# Changing a nanobody's interface with a Bacillaceae glutaredoxin

The target is a glutaredoxin from Bacillaceae: MRQNEVLVYTSDNCEQSQNVMQLLNQWDVPFQEKNISKHPPYLKELQADKVYATPVTYVRDERILGYQKGKLERLIGRS

The starting nanobody, numbered sequentially along its chain: EVQLVESGGGVVQPGGSLRLSCVASRIDFEEYNMAWYRQTPGNQRDWLATITSSGNTLYADSVKGRFTVSRDNAKNTVYLQMNSLRPEDTALYYCRDKTEGYWGQGTLVTVSS

The predicted pose of the binder on its target:
């Protein structure tokens, strides 16, 4: 199965969701997308984790709320 | 086991158009993010476009407005429509499974008069 995967919860028409995914693609980082607009049960997963907004990025044991380029770079960035 | 096969490359004049195809041999294709890259000799592969499992599209600035990525899940296929082609678009074009990281073998596009 996937190891060291990056998981991003996203929503439609969300600039910050687009910005996160844009960076991951530019960094050549594989990721899974869970779009809450297209699959409402994904929103319930977030709410159970007390997250009420997208995007949120999960990598290893970290959770990154919103578009936080510096934090994404430190935890995910390619180099 | 998993194979990605690109096709549709060829020689085209500046200003022309081509449509590339990538067929994936995987039964759960609709759950995968798929992407296109290109490579010129001596350089690393450059990301061009991604279409996510949810249908969202993302583009590198260098191709935004000229290239369009799409997918047909019933055919396990991702497409790259390339318009307004320029000589600098000459490259080997790869599709990639962005969820697991697999690469195709590439299809050559040459833009020259």
């Amino acid at each position: 199965m996937r190891q060291n995967e990056v998981l991003v919860y996203t929503s439609d028409n969300c600039e910050q969701s687009q910005n996160v995914m844009q960076l991951l693609n530019q960094w050549d980082v594989p990721f899974q997308e869970k779009n809450i607009s297209k699959h409402p049960p994904y929103l319930k997963e977030l709410q159970a984790d007390k997250v009420y907004a997208t995007p949120v990025t999960y990598v290893r044991d970290e959770r990154i709320l919103g578009y936080q380029k510096g934090k994404l770079e430190r935890l995910i960035g390619r180099s | 086991e998993v194979q990605l096969v690109e096709s549709g490359g060829g020689v085209v004049q500046p200003g022309g158009s081509l449509r590339l195809s990538c067929v994936a041999s995987r039964i759960d294709f609709e759950e995968y993010n798929m992407a296109w890259y290109r490579q010129t000799p001596g350089n690393q592969r450059d990301w061009l476009a991604t279409i996510t499992s949810s249908g969202n599209t993302l583009y590198a600035d260098s191709v935004k407005g000229r290239f369009t990525v799409s997918r047909d899940n019933a055919k396990n296929t991702v497409y790259l429509q390339m318009n307004s082609l320029r000589p600098e678009d000459t490259a080997l074009y790869y599709c990639r499974d962005k969820t697991e990281g697999y690469w195709g073998q590439g299809t050559l596009v040459t833009v020259s008069s």

All structures and effects on binding described here are computed predictions, not measurements.

## N33→P, L58→F and E100→T

This variant changes all three binding loops. Binder N33 in CDR1 hydrogen-bonds to the backbone of target F31, L58 in CDR2 rests against target Q18 and M21, and E100 in CDR3 forms a salt bridge with target R2.

It ranks lower, so the starting sequence remains the working design. There is no reliable pose to inspect. Proline cannot supply asparagine's hydrogen bond, but any of the changes could be responsible.

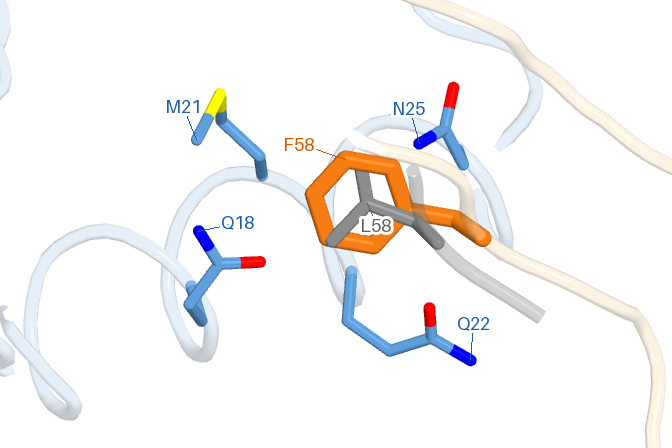
L58→F near target Q18, M21, Q22 and N25, with the old side chain gray, the new one orange and target residues blue. Here and below, any dashes link polar atoms that lie close in one sampled model; the description keeps to bonds found in a majority of the models.

## N33→M, S54→D and N56→K

Binder N33 bonds to the backbone of target F31. In CDR2, S54 and N56 both hydrogen-bond to target E33, and S54 also contacts target N35 and K38.

The modelled interaction gets weaker, and the changes are dropped. The binder's placement becomes uncertain. Methionine gives up a polar contact, and aspartate at 54 may repel E33.

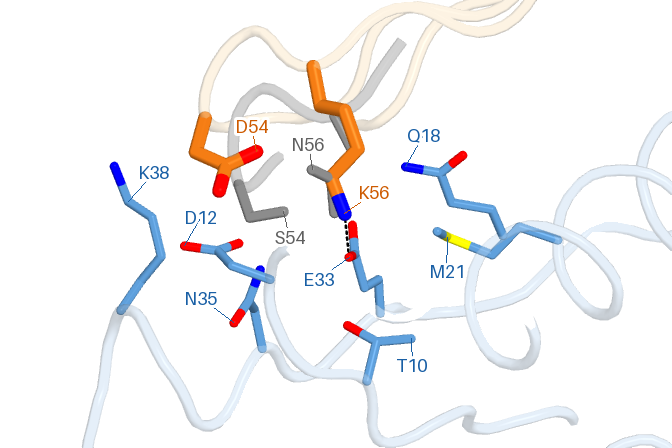
N56→K and S54→D beside target D12, E33, N35 and K38.

## N56→Q

Binder N56, which bonds to target E33, keeps its amide and grows by one methylene.

The change is predicted to stabilize the complex and enters the working design. Q56 bonds to both Q18 and E33 of the target. Nearby, binder S53 and the S54 backbone gain bonds to E33, and S54 gains one to target N35. The extra reach probably lets the whole loop settle against this strand.

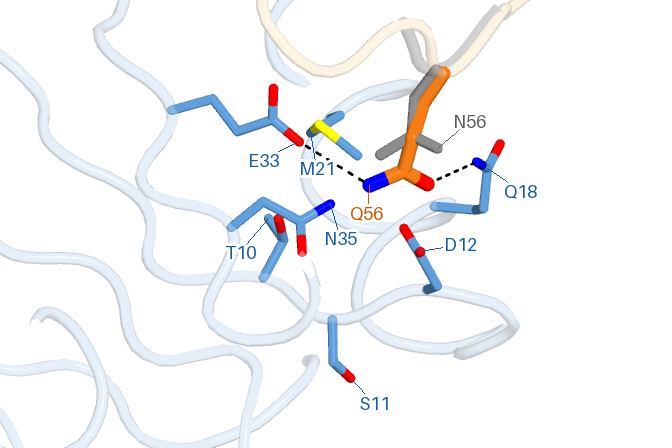
N56→Q among target D12, Q18, M21 and E33.

## T52→I and Q56→H

In CDR2, binder T52 lies against target E33 and hydrogen-bonds to it, while Q56 links target Q18 and E33.

The predicted effect is strongly negative, and neither change is kept. No dependable pose emerges. Isoleucine removes a hydroxyl beside a carboxylate, and histidine's rigid ring may not reproduce glutamine's reach.

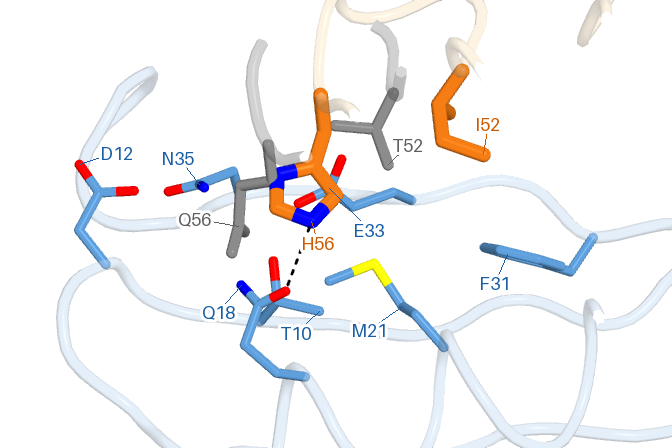
T52→I and Q56→H near target Q18, M21 and E33.

## E100→D

This change shortens a CDR3 acid. Binder E100 began paired with target R2 but has no consistent partner in the working design.

The ranking is essentially unchanged, so glutamate stays. D100 only grazes target N4 and P30, which suggests a peripheral position.

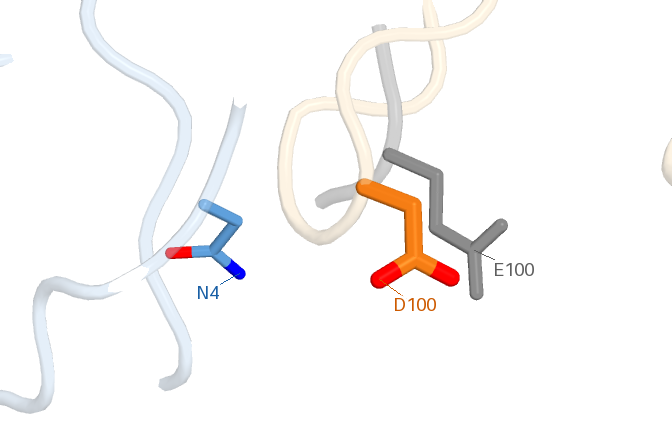
E100→D near target N4.

## T52→S and T57→L

Binder T52 bonds to and presses against target E33, whereas T57, further along CDR2, only brushes target Q18.

The variant ranks higher and becomes the working design. S52 keeps the bond to E33, and L57 remains marginal. The binder's S53 backbone now bonds to E33 too, and Q56 settles against target M21. Losing threonine's methyl may let the loop fit more closely, although the two changes are not tested separately.

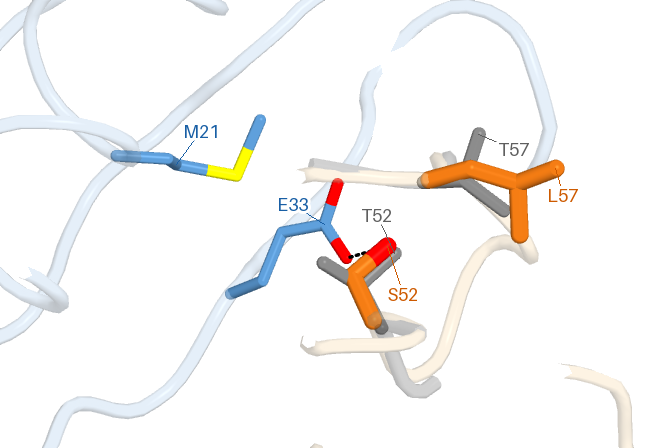
T52→S and T57→L with target M21 and E33.

## E100→D again

The same shortening returns, with binder E100 now in glancing contact with target P30.

The predicted effect is neutral, and the working design keeps E100. Aspartate finds no lasting partner, so the length of this acid seems to matter little.

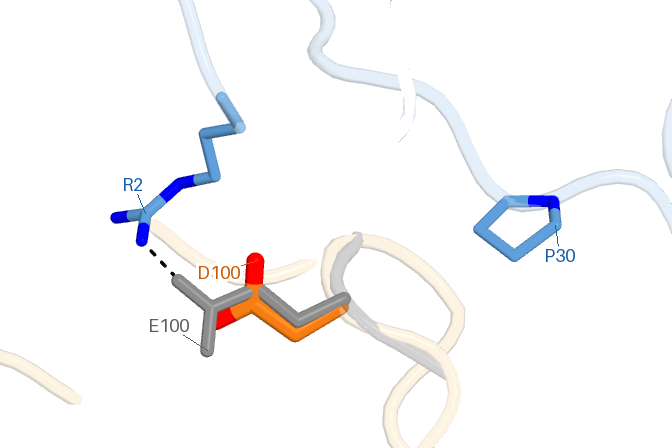
E100→D near target R2 and P30.

## Y59→K

Binder Y59, at the end of CDR2, hydrogen-bonds through its backbone to target Q22.

With lysine, the modelled interaction is about as strong as before, and tyrosine is retained. K59 makes the same bond, as one would expect of a main-chain contact.

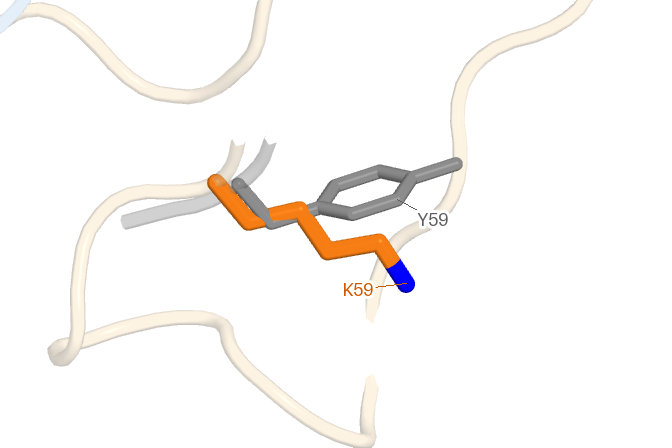
Y59→K, with no target residue close enough to draw.

## S52→E

Binder S52 offers its small hydroxyl to target E33. Glutamate brings both length and negative charge.

This is predicted to destabilize the complex severely, so serine stays. The binder can no longer be placed with confidence. A second carboxylate beside E33 would probably repel it while crowding the loop.

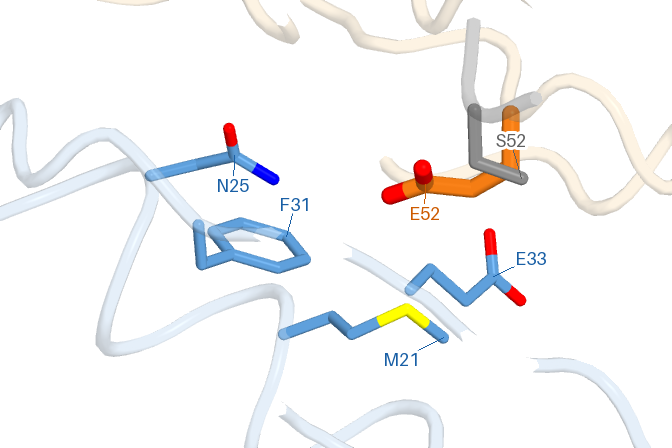
S52→E near target M21, N25, F31 and E33.

## Y59→N

A small amide replaces the ring of binder Y59, whose backbone bonds to target Q22.

The variant ranks about level with the working design and is not adopted. The backbone bond persists, again suggesting that the ring contributes little to the interface.

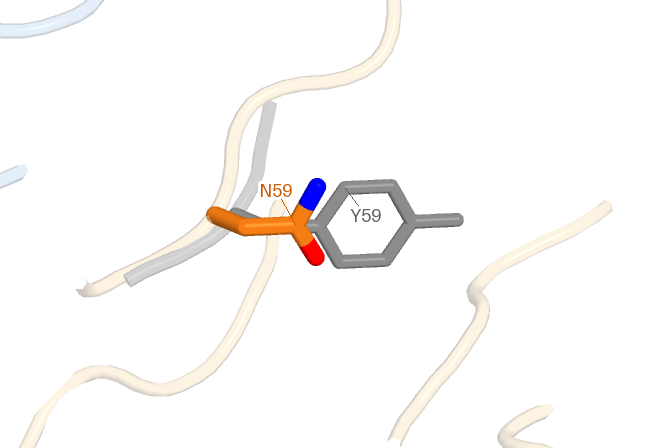
Y59→N, with no target residue within drawing distance.

## T50→R and L58→F

Both CDR2 residues face the target's helix. Binder T50 bonds to and lies against target N25, and L58 contacts target Q18 and M21.

The modelled interaction gets much weaker, and both changes are discarded. Without a trustworthy pose the cause is uncertain, but two larger side chains may not fit against the helix.

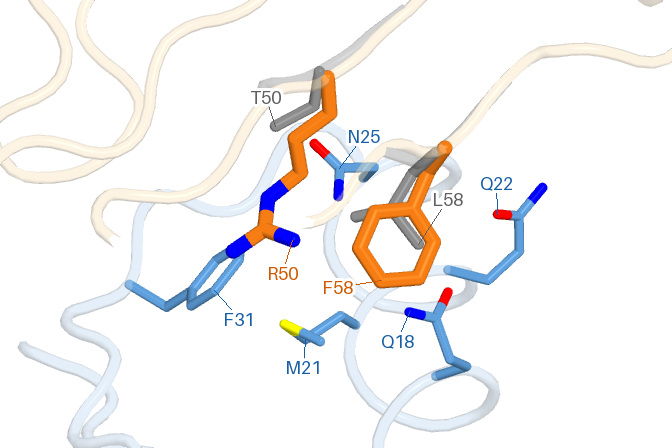
T50→R and L58→F laid onto the earlier design's pose, near target Q18, M21 and N25.

## S53→D

In CDR2, binder S53 holds target E33 through both its hydroxyl and its backbone.

Aspartate ranks far lower and is rejected. No convincing pose results. As with S52→E, the likely problem is that an acid replaces a hydrogen-bond donor directly beside the target's carboxylate.

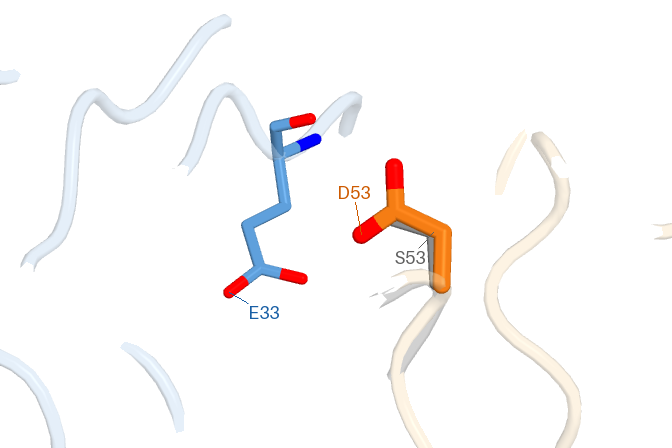
S53→D laid onto the earlier design's pose, beside target E33.

## S53→T, L58→T and E100→K

Binder S53 bonds to target E33, L58 covers target Q18 and M21, and E100 skims target P30.

Together the changes have a large negative predicted effect, and none is kept. T53 retains a side-chain bond to E33 but loses the backbone one. T58 trades leucine's packing for a bond to target N25, and K100 only grazes target E5 and P30. Binder R96 and K98 regain the salt bridges to target D28 seen at the start. These apparently cannot offset the lost packing and looser hold on E33.

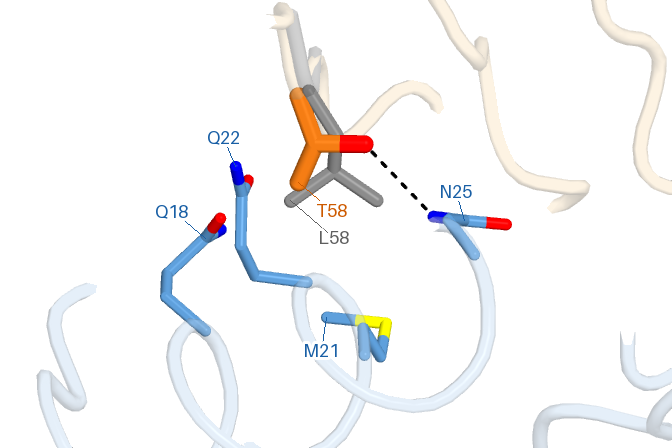
L58→T facing target Q18, M21, Q22 and N25.

## E30→S, K98→Q and E100→D

Binder E30 in CDR1 has no regular partner. In CDR3, K98 lies against target N25 and pairs backbone to backbone with target F31, while E100 lightly touches target P30.

The modelled interaction gets much stronger, and all three changes join the working design. Q98 keeps the backbone pairing and hydrogen-bonds to N25. S30 still lacks a partner, and D100 only brushes target R2 and P30. Binder T99 gains packing against F31 and Q56 a bond to target D12, while S54 loses its packing against target K38.

A neutral amide may suit N25 better than lysine does. E100→D alone made no difference, but neither K98→Q nor E30→S is isolated, so the gain belongs to the set.

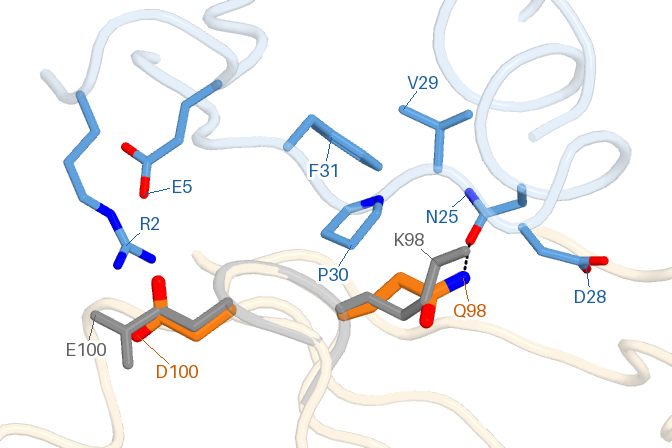
K98→Q and E100→D near target R2, N25, P30 and F31.

## S52→N and T99→F

Binder S52 bonds to target E33. T99 in CDR3 bonds to the backbone of target F31 and nestles against F31 and Q32.

The pair is predicted to destabilize the complex greatly and is dropped. The pose is unresolved. Phenylalanine cannot make threonine's hydrogen bond, and either larger side chain could crowd the target's strand.

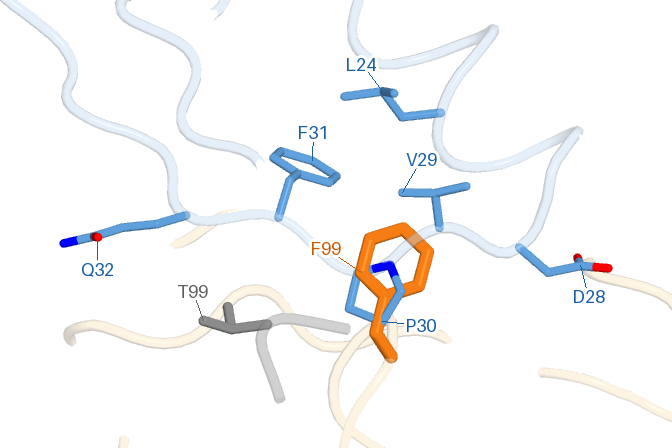
T99→F laid onto the earlier design's pose, near target P30, F31 and Q32.

## L57→M, D100→N and G101→R

All three binder residues make only light contact: L57 with target Q18, D100 with target R2 and P30, and G101 in CDR3 with P30.

The variant ranks far lower, leaving the working design unchanged. M57 stays marginal, N100 has no stable contact, and R101 leans on P30. Binder Q98 loses its bond to target N25 and instead contacts target F31 and the V29 backbone. Binder R96 exchanges its bond to the backbone of target D28 for a salt bridge, and Q56 lets go of target D12. Replacing flexible glycine, or making CDR3 more positive, may shift the loop into a poorer fit.

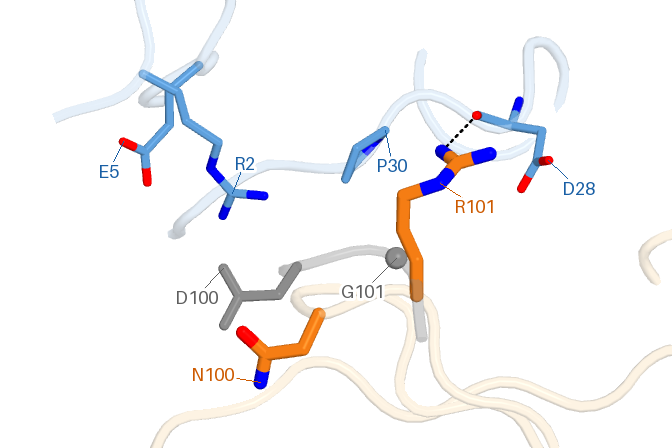
G101→R and D100→N near target R2, E5, D28 and P30.

## S54→Q and R96→V

Binder S54 hydrogen-bonds to target E33 and N35, and R96 in CDR3 reaches the backbone of target D28.

The predicted effect is sharply negative, and both changes are set aside. No pose is secure enough to interpret. Glutamine may be too long for serine's place, and valine cannot supply arginine's hydrogen bond.

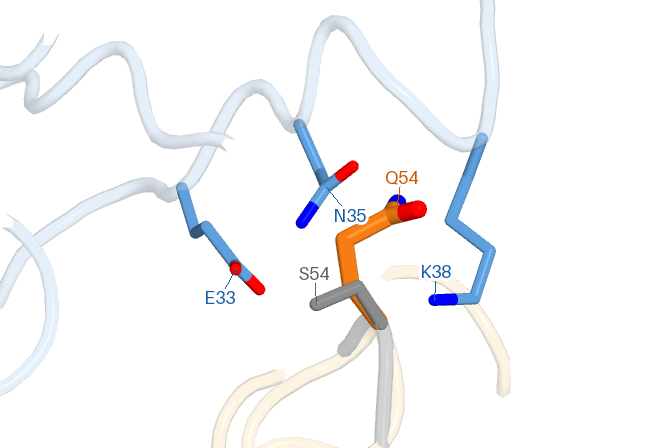
S54→Q laid onto the earlier design's pose, beside target E33, N35 and K38.

## Y59→A

Binder Y59, bonded through its main chain to target Q22, has its side chain cut back to a methyl.

The ranking hardly moves, and the working design keeps tyrosine. A59 preserves the backbone bond. Binder Q56 loses its bond to target D12, which suggests that this contact is dispensable.

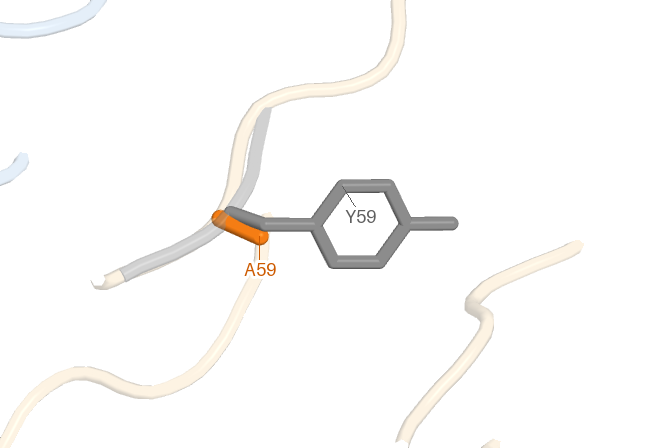
Y59→A, with no target residue near enough to show.

## S52→G and Q56→I

Binder S52 bonds to target E33, while Q56 bonds to target D12 and Q18 and rests on M21.

The modelled interaction gets far weaker, and the variant is not kept. G52 scarcely reaches E33, and I56 lies against Q18 and M21 without hydrogen bonds. Binder S53 and the S54 backbone also lose their bonds to E33. The polar groups at 52 and 56 may therefore help position their neighbours, though their shares cannot be separated.

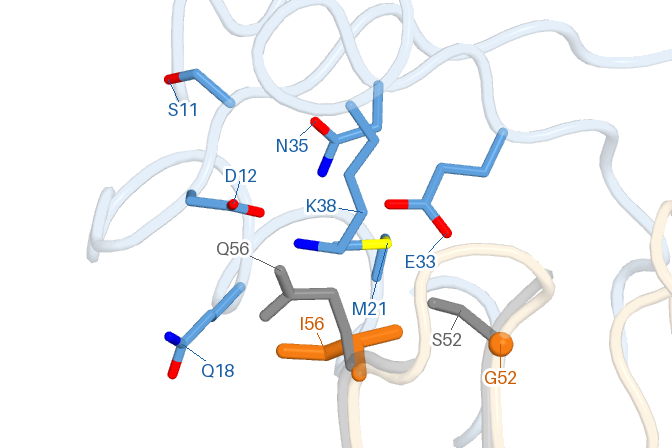
Q56→I and S52→G among target D12, Q18, M21 and E33.

## The final design and what the target favors

The best design carries E30→S, T52→S, N56→Q, T57→L, K98→Q and E100→D. It ranks far higher than the start, and its interface is predicted with confidence.

Its sequence is: EVQLVESGGGVVQPGGSLRLSCVASRIDFSEYNMAWYRQTPGNQRDWLATISSSGQLLYADSVKGRFTVSRDNAKNTVYLQMNSLRPEDTALYYCRDQTDGYWGQGTLVTVSS

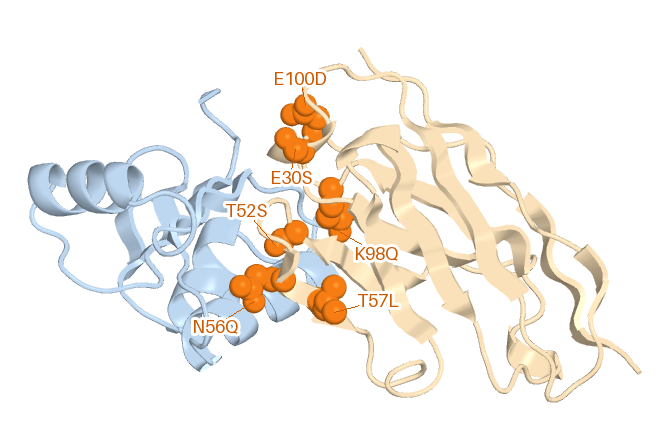
The final complex, with the target pale blue, the binder pale orange and side chains that differ from the start as orange spheres.

The predictions favor small hydrogen-bond donors around target E33 and N35, supplied by binder serines 52, 53 and 54. An acid at 52 or 53 is enough to weaken the modelled interaction greatly. Against the target's helix, they favor glutamine at binder position 56, which reaches Q18 and M21, alongside the retained L58 on M21 and W47 and T50 on N25. Variants with more bulk at 50, 54 or 58 rank lower, although each carries other changes.

Along target D28 to Q32, the preferred design relies largely on hydrogen bonds to the main chain, made by binder N33, R96, Q98 and T99. The Q98 amide also reaches target N25, and binder framework residue Y37 holds D28. The predictions favor keeping these polar residues, with a compact one at 99 and probably glycine at 101. Gaining salt bridges to D28 does not ensure a higher rank.

Binder position 59 works through its backbone and accepts varied side chains, and either acid serves at 100. Elsewhere, the predictions favor preserving the close polar fit and avoiding added bulk, lost hydroxyls and negative charge beside target E33.